Researcher: The target is a 4Fe-4S ferredoxin-type domain-containing protein, or possibly one domain of it: MPEETELTYPRVEVDFDLCKGCGLCIVTCPVKCLEISPELNKKSYHPARYKGTGCTGCGLCFYTCPEPGAITVFPKDYKPEE

The starting binder is an antibody Fv: VH: QVQLQESGPGLVKPSETLSLTCTVSGGFDPKNPALWGWIRQPPGKGLEWIGSISYVGIAKYNPSLKSRVTISVDTSKNQFSLKMNSMTAADTAVYYCARIQIDFFAGGGPRVSNEFDYWGQGTLVTVSS VL: QSALTQPPSVSGAPGQRVAISCTGSSASIRGRSYFHWYQQLPRTAPKLLIYGNNKRPSGVPDRFSGSQSGTSASLVITGLQPEDEADYFCQSFERSSNYSVFGTGTKVTVL

Predicted complex (target, then binder):
């Protein structure tokens, strides 16, 4: 059986290698659903990551992020490809 | 229903600083956050986005105006404000404040939109000696 | 500064169909942004008419519709009414520069 856990929506994802770890998304999130990853990416930054729960889909993290494409927000009614 | 009201002087002398305030009815809602924007319209002309701000105070600006514009928010007064330095006759316009909704749409992958869904009535600012 | 290009004016008789185009460069549309439309009646603030290319806010009649194809968007008014005489602006958002851009505006005249 696959070990995958079914994803919940809304959610936010951060591109591991595009993020430069500036932390703006973390401070702006009203529900504090983002954190700094302990891992280094290819550019030697600690990127932000989604804690896995709590996102409301509000988009403030997307608005504040200076790296184009680093943050993706998935809405409540998002349906993975079928 | 959100209502926005601009306030500030209608006449500004050349080279001086414009200062406008927008009062947001019911205040800022952290649980349903939006962005708050300033837009201007010279008489008989089109709309120009000046900048926007989040309720936590992170602002973005039109690059053509960025060097002389500051937007700020005061959550205790339910207000956000515009300052624009070095005003000239070309800056004569109706100034609007507006709420900006960030939407994400499903379909092939998430897509983003940024619409101005509520507007103040506007205030005319004339730059004249 | 960049703008989205619209025809300066269009006209139609009551009951007719008019269409307003909104065209940006491929760079300004290359992101995953949508087009929005605003109606501005004389001496009033703009009002959101269409968002997300084709969605109508509550209270907007279904004779207003929007669409996007490639780097262009279109607003269509069917069954044109005298009260539709106004200026219409498109708007889009450029993700890479965090820049909101409005169209040049179209005056709709009802004959």
């Amino acid at each position: 059986m696959p070990e995958e856990t079914e994803l919940t929506y809304p959610r936010v994802e951060v591109d591991f290698d595009l993020c430069k770890g500036c932390g703006l998304c973390i401070v702006t999130c009203p529900v504090k659903c983002l954190e700094i990853s302990p891992e280094l990416n290819k550019k030697s930054y600690h990127p932000a990551r989604y804690k896995g729960t709590g996102c409301t889909g509000c988009g403030l993290c997307f608005y504040t992020c200076p790296e184009p494409g680093a943050i993706t927000v998935f809405p409540k009614d998002y349906k993975p490809e079928e | 229903q959100v209502q926005l009201q601009e306030s500030g002087p209608g006449l500004v002398k050349p080279s001086e600083t414009l200062s406008l305030t927008c009062t947001v009815s019911g205040g800022f809602d952290p649980k349903n956050p939006a962005l708050w924007g300033w837009i201007r319209q010279p008489p008989g002309k089109g709309l120009e986005w000046i900048g926007s701000i989040s309720y936590v105070g992170i602002a973005k600006y039109n690059p053509s105006l960025k060097s002389r514009v500051t937007i700020s928010v005061d959550t205790s007064k339910n207000q956000f404000s515009l300052k624009m330095n070095s005003m000239t006759a070309a800056d004569t316009a109706v100034y609007y404040c507006a709420r900006i909704q960030i939407d994400f749409f499903a379909g092939g992958g998430p897509r983003v939109s940024n619409e101005f869904d509520y507007w103040g009535q506007g205030t005319l600012v004339t730059v004249s000696s | 500064q960049s703008a989205l290009t619209q025809p300066p004016s269009v006209s139609g008789a009551p009951g007719q169909r008019v269409a307003i185009s909104c065209t940006g460069s491929s760079a300004s549309i290359r992101g995953r942004s949508y087009f929005h439309w605003y109606q501005q009646l004389p001496r009033t603030a703009p009002k959101l008419l269409i968002y997300g290319n084709n969605k109508r806010p509550s209270g907007v009649p279904d004779r207003f519709s929007g669409s996007q194809s490639g780097t262009s968007a279109s607003l269509v008014i069917t069954g044109l009414q005298p009260e539709d005489e106004a200026d219409y602006f498109c708007q889009s958002f450029e993700r890479s520069s965090n820049y909101s851009v409005f169209g040049t505006g179209t005056k709709v005249t009802v004959l």

Where is the site?

Modeller: It spans the target's helical residues L60, F62 and Y63, the strand from T72 to F74, and loop residues including G59, P75 and Y78. Target residues carry no prefix, while H: and L: mark the antibody's heavy and light chains, numbered sequentially rather than by an antibody scheme. All structures and binding effects here are computed, not measured.

Researcher: With the starting design as the baseline, should I expect H:K60S to leave binding intact, or change it?

Modeller: Change it, much for the worse, in the prediction. In CDR-H2, H:K60 lies against Y63 and hydrogen-bonds to it through its own backbone. The mutant has no reliable pose, so I can only infer that serine is too short to replace that packing.

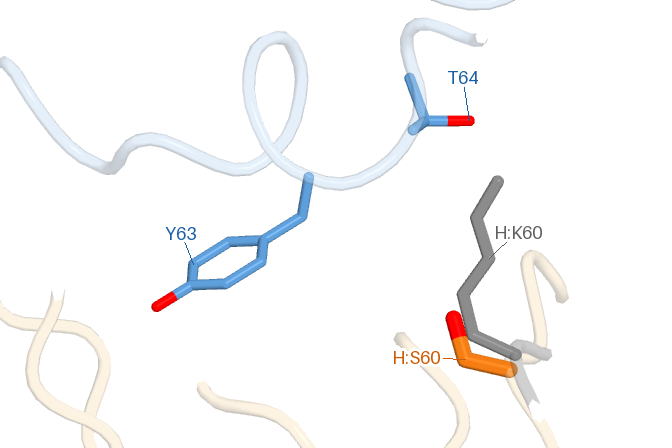
H:K60S is shown near Y63 and T64, with the old side chain gray, the new one orange and target residues blue. The close-ups each come from a single predicted structure, whose polar contacts are dashed; the description keeps to bonds found in a majority of the models.

Researcher: Does L:S96W represent an improvement?

Modeller: No; predicted binding is about the same, so the baseline stays. This CDR-L3 serine only grazes P68, and tryptophan finds no lasting contact despite its size. Elsewhere, H:I102 gains L60 while L:F93 loses F62, changes that may offset each other.

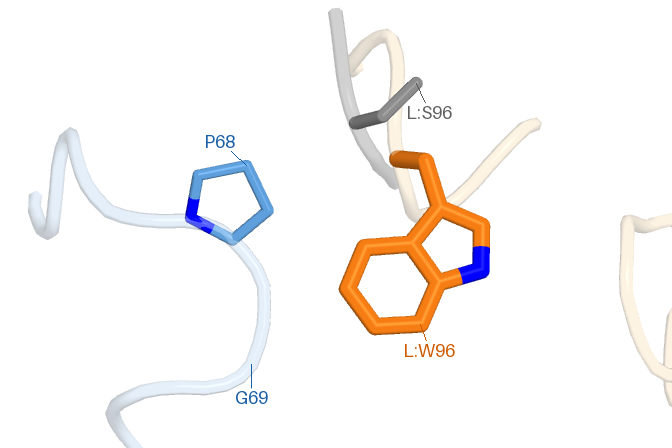
L:S96W is shown with P68 and G69.

Researcher: What does H:Q101P do to binding?

Modeller: It greatly weakens predicted binding. H:Q101 has no stable target contact, yet the mutant cannot be placed confidently, so contacts don't explain the loss. Proline restricts the backbone and removes an amide hydrogen, which may distort CDR-H3.

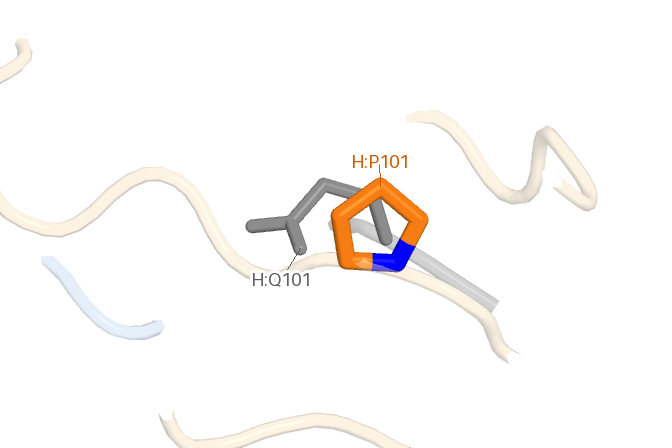
H:Q101P is overlaid on the baseline pose, with no target residue close enough to draw.

Researcher: Should I expect H:F104Y + H:A106S + H:F116I + L:S100L to change binding?

Modeller: Yes, it is predicted to be far worse, with no dependable pose. In the baseline's CDR-H3, H:F104 nestles among G59, F62, V73 and P75, and H:A106 meets D77 and Y78. The other two positions lack steady contacts. An added hydroxyl may suit the nonpolar patch around H:F104 poorly, but no substitution is isolated.

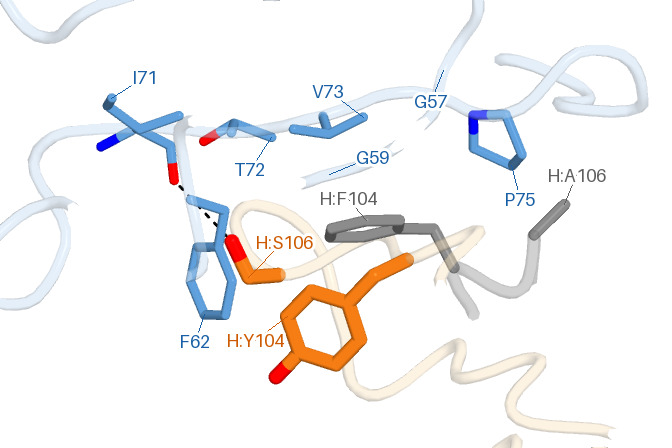
H:F104Y + H:A106S is shown with G59, F62, V73 and P75.

Researcher: Is H:I102Y an improvement?

Modeller: No, a predicted regression. This CDR-H3 isoleucine rests on G59, and the tyrosine mutant's placement is uncertain. Glycine lets a neighbour approach the target backbone closely, so there may be too little room for a long, rigid ring.

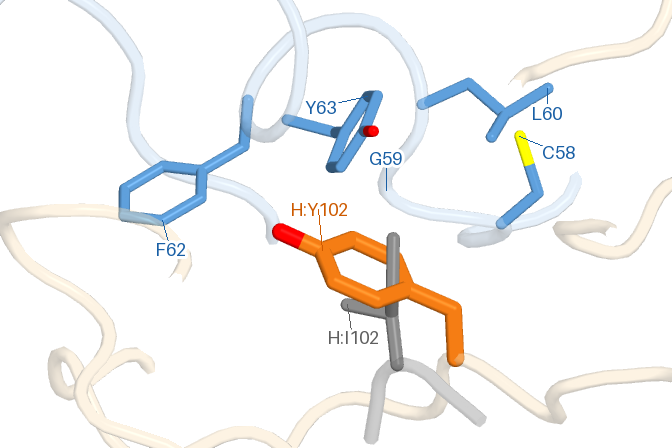
H:I102Y is shown with G59, L60, F62 and Y63.

Researcher: What does H:N114M do?

Modeller: It strengthens predicted binding and becomes the baseline. The CDR-H3 asparagine makes no consistent contact, whereas methionine reaches F62, and H:I102 also picks up L60. A flexible, nonpolar side chain can mould itself to an aromatic ring, which plausibly explains the gain.

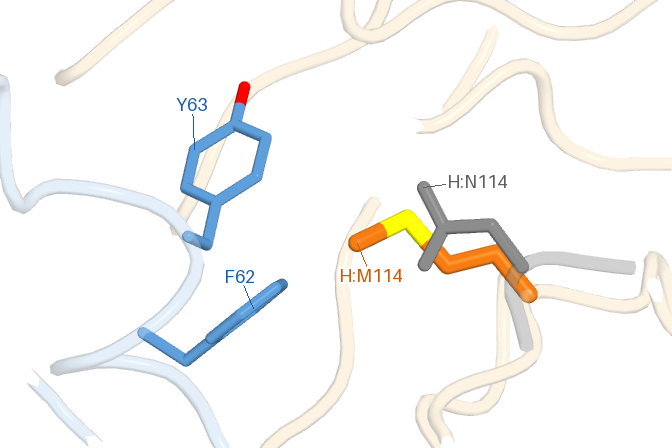
H:N114M is shown with F62 and Y63.

Researcher: Should H:P110I leave binding intact, or change it?

Modeller: Change it, for the better, by prediction, and it joins the baseline. This CDR-H3 proline touches T72, V73, F74 and Y78. Isoleucine keeps only F74 and Y78, and the backbone hydrogen bond from H:K60 to Y63 disappears. The contacts don't explain the gain; perhaps isoleucine fits the aromatic rings better or frees the loop.

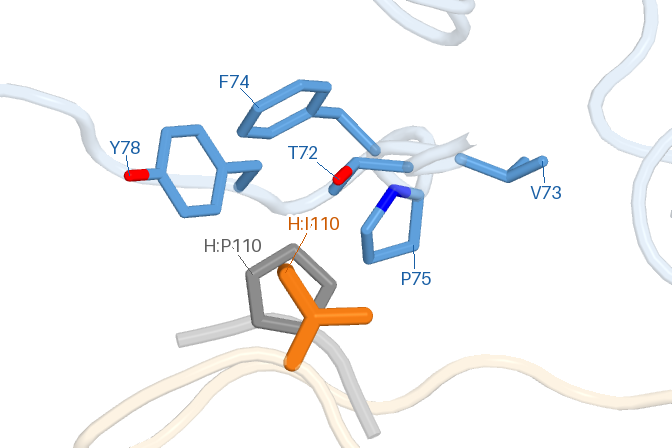
H:P110I is shown with T72, V73, F74 and Y78.

Researcher: Does H:P33D + H:Y55V + H:F104Y + L:N98Y improve on that?

Modeller: No, it is a large predicted regression, without a trustworthy pose. In the baseline, H:P33 in CDR-H1 meets P30, C58 and L60, while H:Y55 in CDR-H2 contacts T28, P30 and L60. H:F104 occupies its nonpolar patch, and L:N98 brushes Y63. Burying aspartate's charge could be costly, and H:F104Y again appears in a losing mutant, but neither can be singled out.

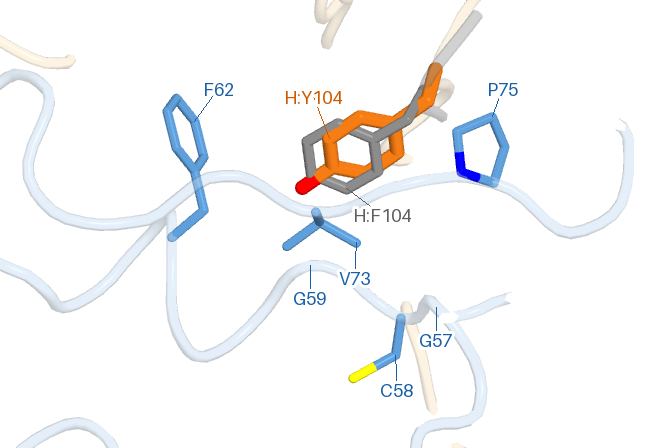
H:F104Y is shown with G59, F62, V73 and P75.

Researcher: What does H:L35W do to binding?

Modeller: It weakens modelled binding. The CDR-H1 leucine sits against L60 and Y63; tryptophan keeps both and adds T64. CDR-H2 gains packing too, but H:S52 loses its backbone hydrogen bond to Y63. The larger ring may push its neighbours out of position, giving more contact but a poorer fit.

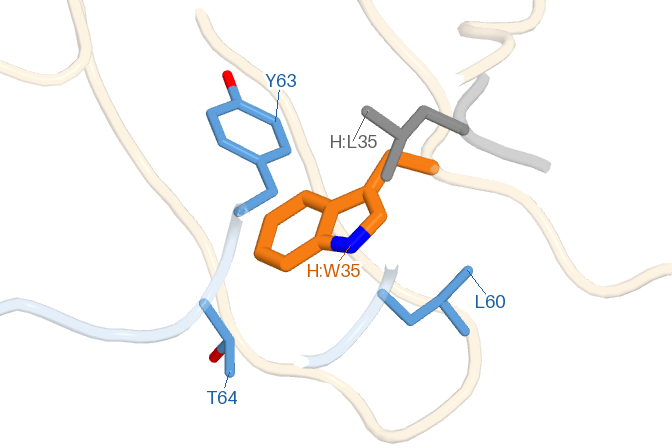
H:L35W is shown with L60, Y63 and T64.

Researcher: Should I expect H:Y55L to leave binding intact, or change it?

Modeller: Leave it about intact, as computed, so the baseline keeps tyrosine. That residue hydrogen-bonds to the T28 backbone and leans on P30 and L60, while leucine holds no steady contact. Those interactions apparently contribute little overall.

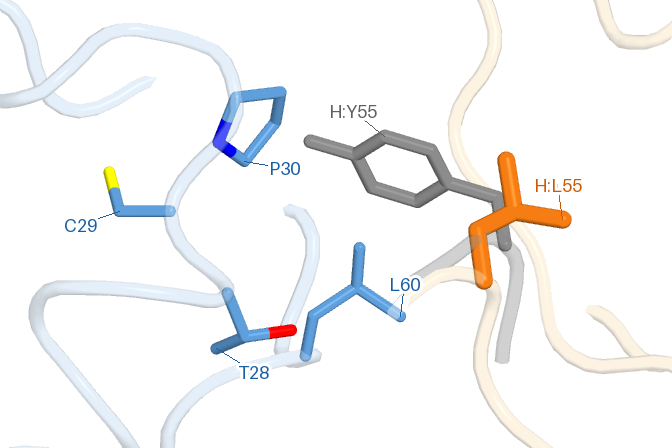
H:Y55L is shown with T28, P30 and L60.

Researcher: Is H:I58V + H:V112P + L:Y34I + L:R95S an improvement?

Modeller: Yes, a predicted improvement, and all four enter the baseline. H:V58 in CDR-H2 retains isoleucine's packing and backbone hydrogen bond with Y63, and H:P112 in CDR-H3 stays on F62. L:I34 in CDR-L1, like the tyrosine before it, lacks stable contact, while L:S95 only skims F62, where arginine lies against it. Proline might steady the loop, but the contacts show no clear cause, and the credit belongs to the set.

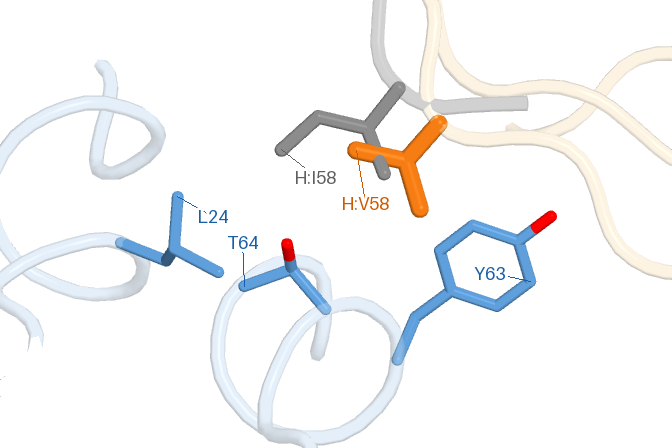
H:I58V is shown with L24, Y63 and T64.

Researcher: What does H:L35A do?

Modeller: It sharply weakens predicted binding. Alanine still touches Y63, and other heavy-chain residues gain contacts there, but H:V58 loses its backbone hydrogen bond to Y63 and H:I102 loses L60. Since tryptophan also fares worse, leucine seems to be the size that keeps the surrounding loops aligned.

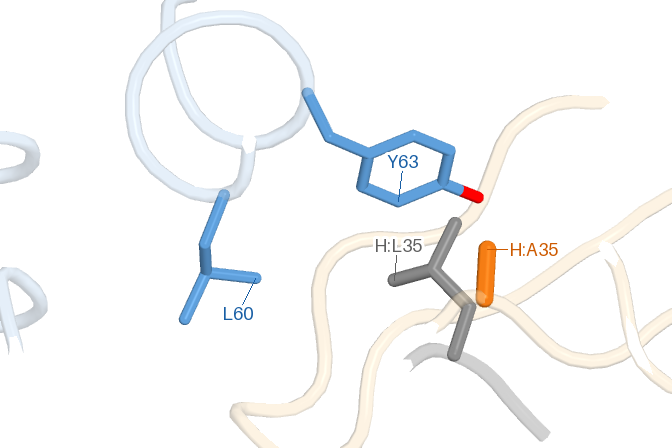
H:L35A is shown with L60 and Y63.

Researcher: Would L:S95P leave binding intact, or change it?

Modeller: Leave it essentially intact in the prediction, and serine stays. Both residues make only glancing contact with F62, so this CDR-L3 position seems peripheral and able to accommodate proline's rigidity.

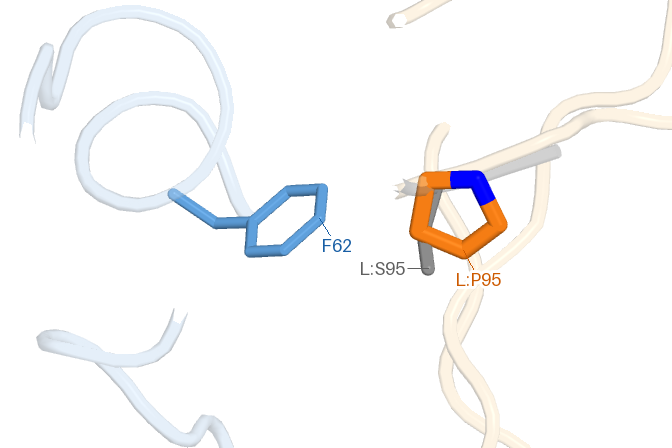
L:S95P is shown with F62.

Researcher: Does H:S54A represent an improvement?

Modeller: No; modelled binding is neither better nor worse, and the baseline is unchanged. Alanine preserves this CDR-H2 position's packing against Y63, which H:M114 now also reaches. The serine hydroxyl appears dispensable.

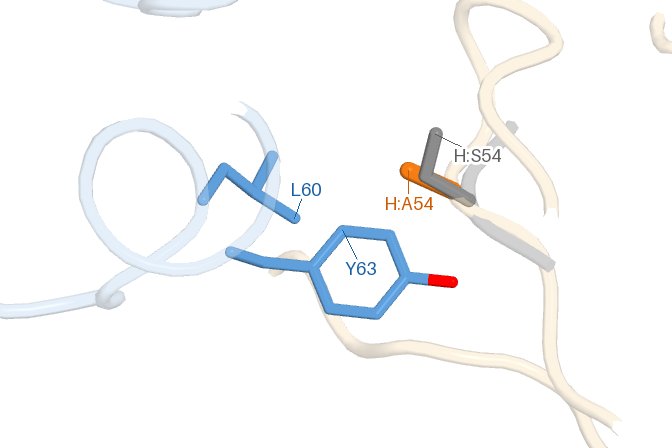
H:S54A is shown with L60 and Y63.

Researcher: What does H:K60E do to binding?

Modeller: It is predicted to weaken it severely. In this baseline, lysine lies along Y63 and hydrogen-bonds to that residue's backbone; the mutant has no convincing pose. Glutamate reverses the charge and cannot donate such a bond. Together with the serine result, this suggests that lysine's reach and amino group matter.

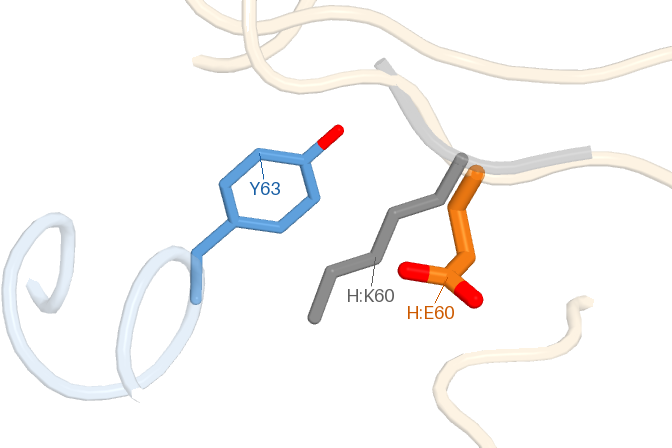
H:K60E is overlaid on the baseline pose beside Y63.

Researcher: Should I expect H:P33Y + H:A34P + H:Y55F + H:F104P to change binding?

Modeller: Yes, the prediction is far worse, and the pose is unresolved. In the baseline, H:P33 covers C58 and L60, H:Y55 meets L60, and H:A34 just reaches it. H:F104P removes the ring that touches G59, F62, V73 and P75. That loss could matter, as could rearranging prolines in two loops, but the effects are inseparable here.

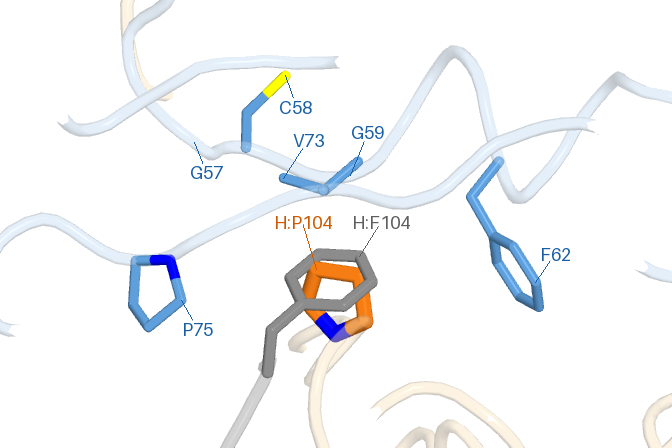
H:F104P is shown with G59, F62, V73 and P75.

Researcher: Is H:L35A + H:V58L + H:K60T + H:A106S an improvement?

Modeller: No, a large computed regression, with no reliable placement. The first three positions all contact Y63 in the baseline, and H:A106 touches Y78. H:L35A is very damaging alone, as are other replacements of H:K60, so disruption around Y63 is a likely cause. That leaves H:V58L and H:A106S unjudged.

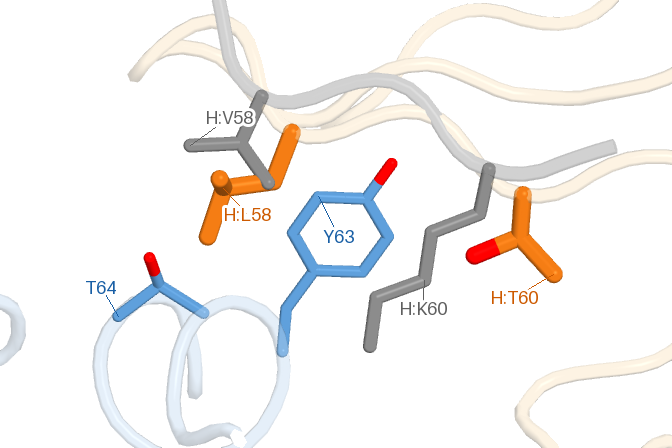
H:V58L + H:K60T is overlaid on the baseline pose beside Y63 and T64.

Researcher: What does H:S52G + H:Y55I + H:P112S + L:S95N do?

Modeller: It weakens predicted binding. In CDR-H2, H:G52 keeps the backbone hydrogen bond to Y63 but lacks the one from serine's side chain. H:I55 loses L60, H:S112 still meets F62, and L:N95 gives up a faint F62 contact, while H:P33 gains P30. The missing bond or looser loops could be responsible, though neither is isolated.

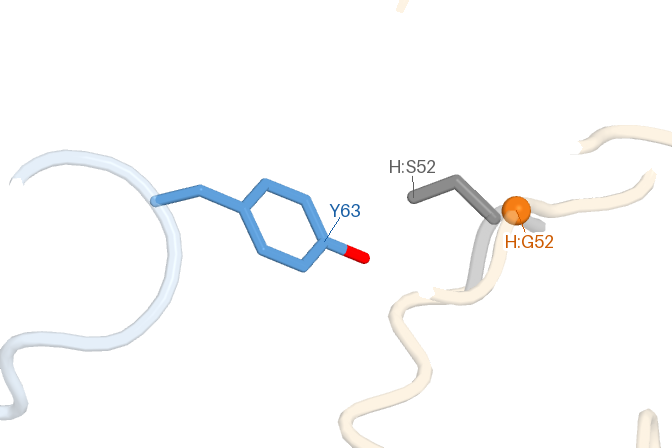
H:S52G is shown with Y63.

Researcher: Which design is best overall?

Modeller: The baseline carrying H:I58V + H:P110I + H:V112P + H:N114M + L:Y34I + L:R95S. It is predicted to bind far better than the start, with a confidently modelled interface.

Its sequence is: VH: QVQLQESGPGLVKPSETLSLTCTVSGGFDPKNPALWGWIRQPPGKGLEWIGSISYVGVAKYNPSLKSRVTISVDTSKNQFSLKMNSMTAADTAVYYCARIQIDFFAGGGIRPSMEFDYWGQGTLVTVSS VL: QSALTQPPSVSGAPGQRVAISCTGSSASIRGRSIFHWYQQLPRTAPKLLIYGNNKRPSGVPDRFSGSQSGTSASLVITGLQPEDEADYFCQSFESSSNYSVFGTGTKVTVL

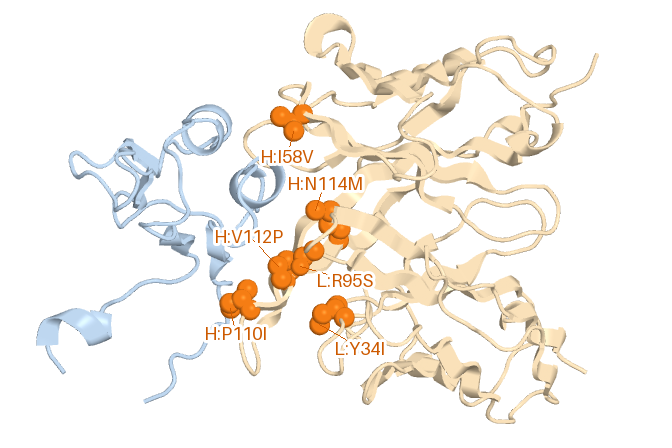
The final complex shows the target in pale blue and the binder in pale orange, with side chains that differ from the start as orange spheres.

Researcher: What does this target want from a binder?

Modeller: The predictions favor a closely fitted cradle around Y63. That means a mid-sized nonpolar side chain at H:L35, lysine at H:K60, and hydrogen bonds from H:S52 and the backbone of H:V58. Serine or alanine serves at H:S54.

They also favor nonpolar CDR-H3 side chains: H:M114 near F62 and H:I110 against F74 and Y78 each bring a gain alone, and H:I102 suits the G59 surface better than tyrosine. H:F104 and H:P112 look worth keeping on F62, though that evidence comes only from combined substitutions.

The predictions argue against shrinking H:L35 to alanine or enlarging it to tryptophan, making H:K60 short or acidic, and putting proline at H:Q101. H:Y55, L:S95 and L:S96 each tolerate a substitution without benefiting, so they look like the safer places to vary.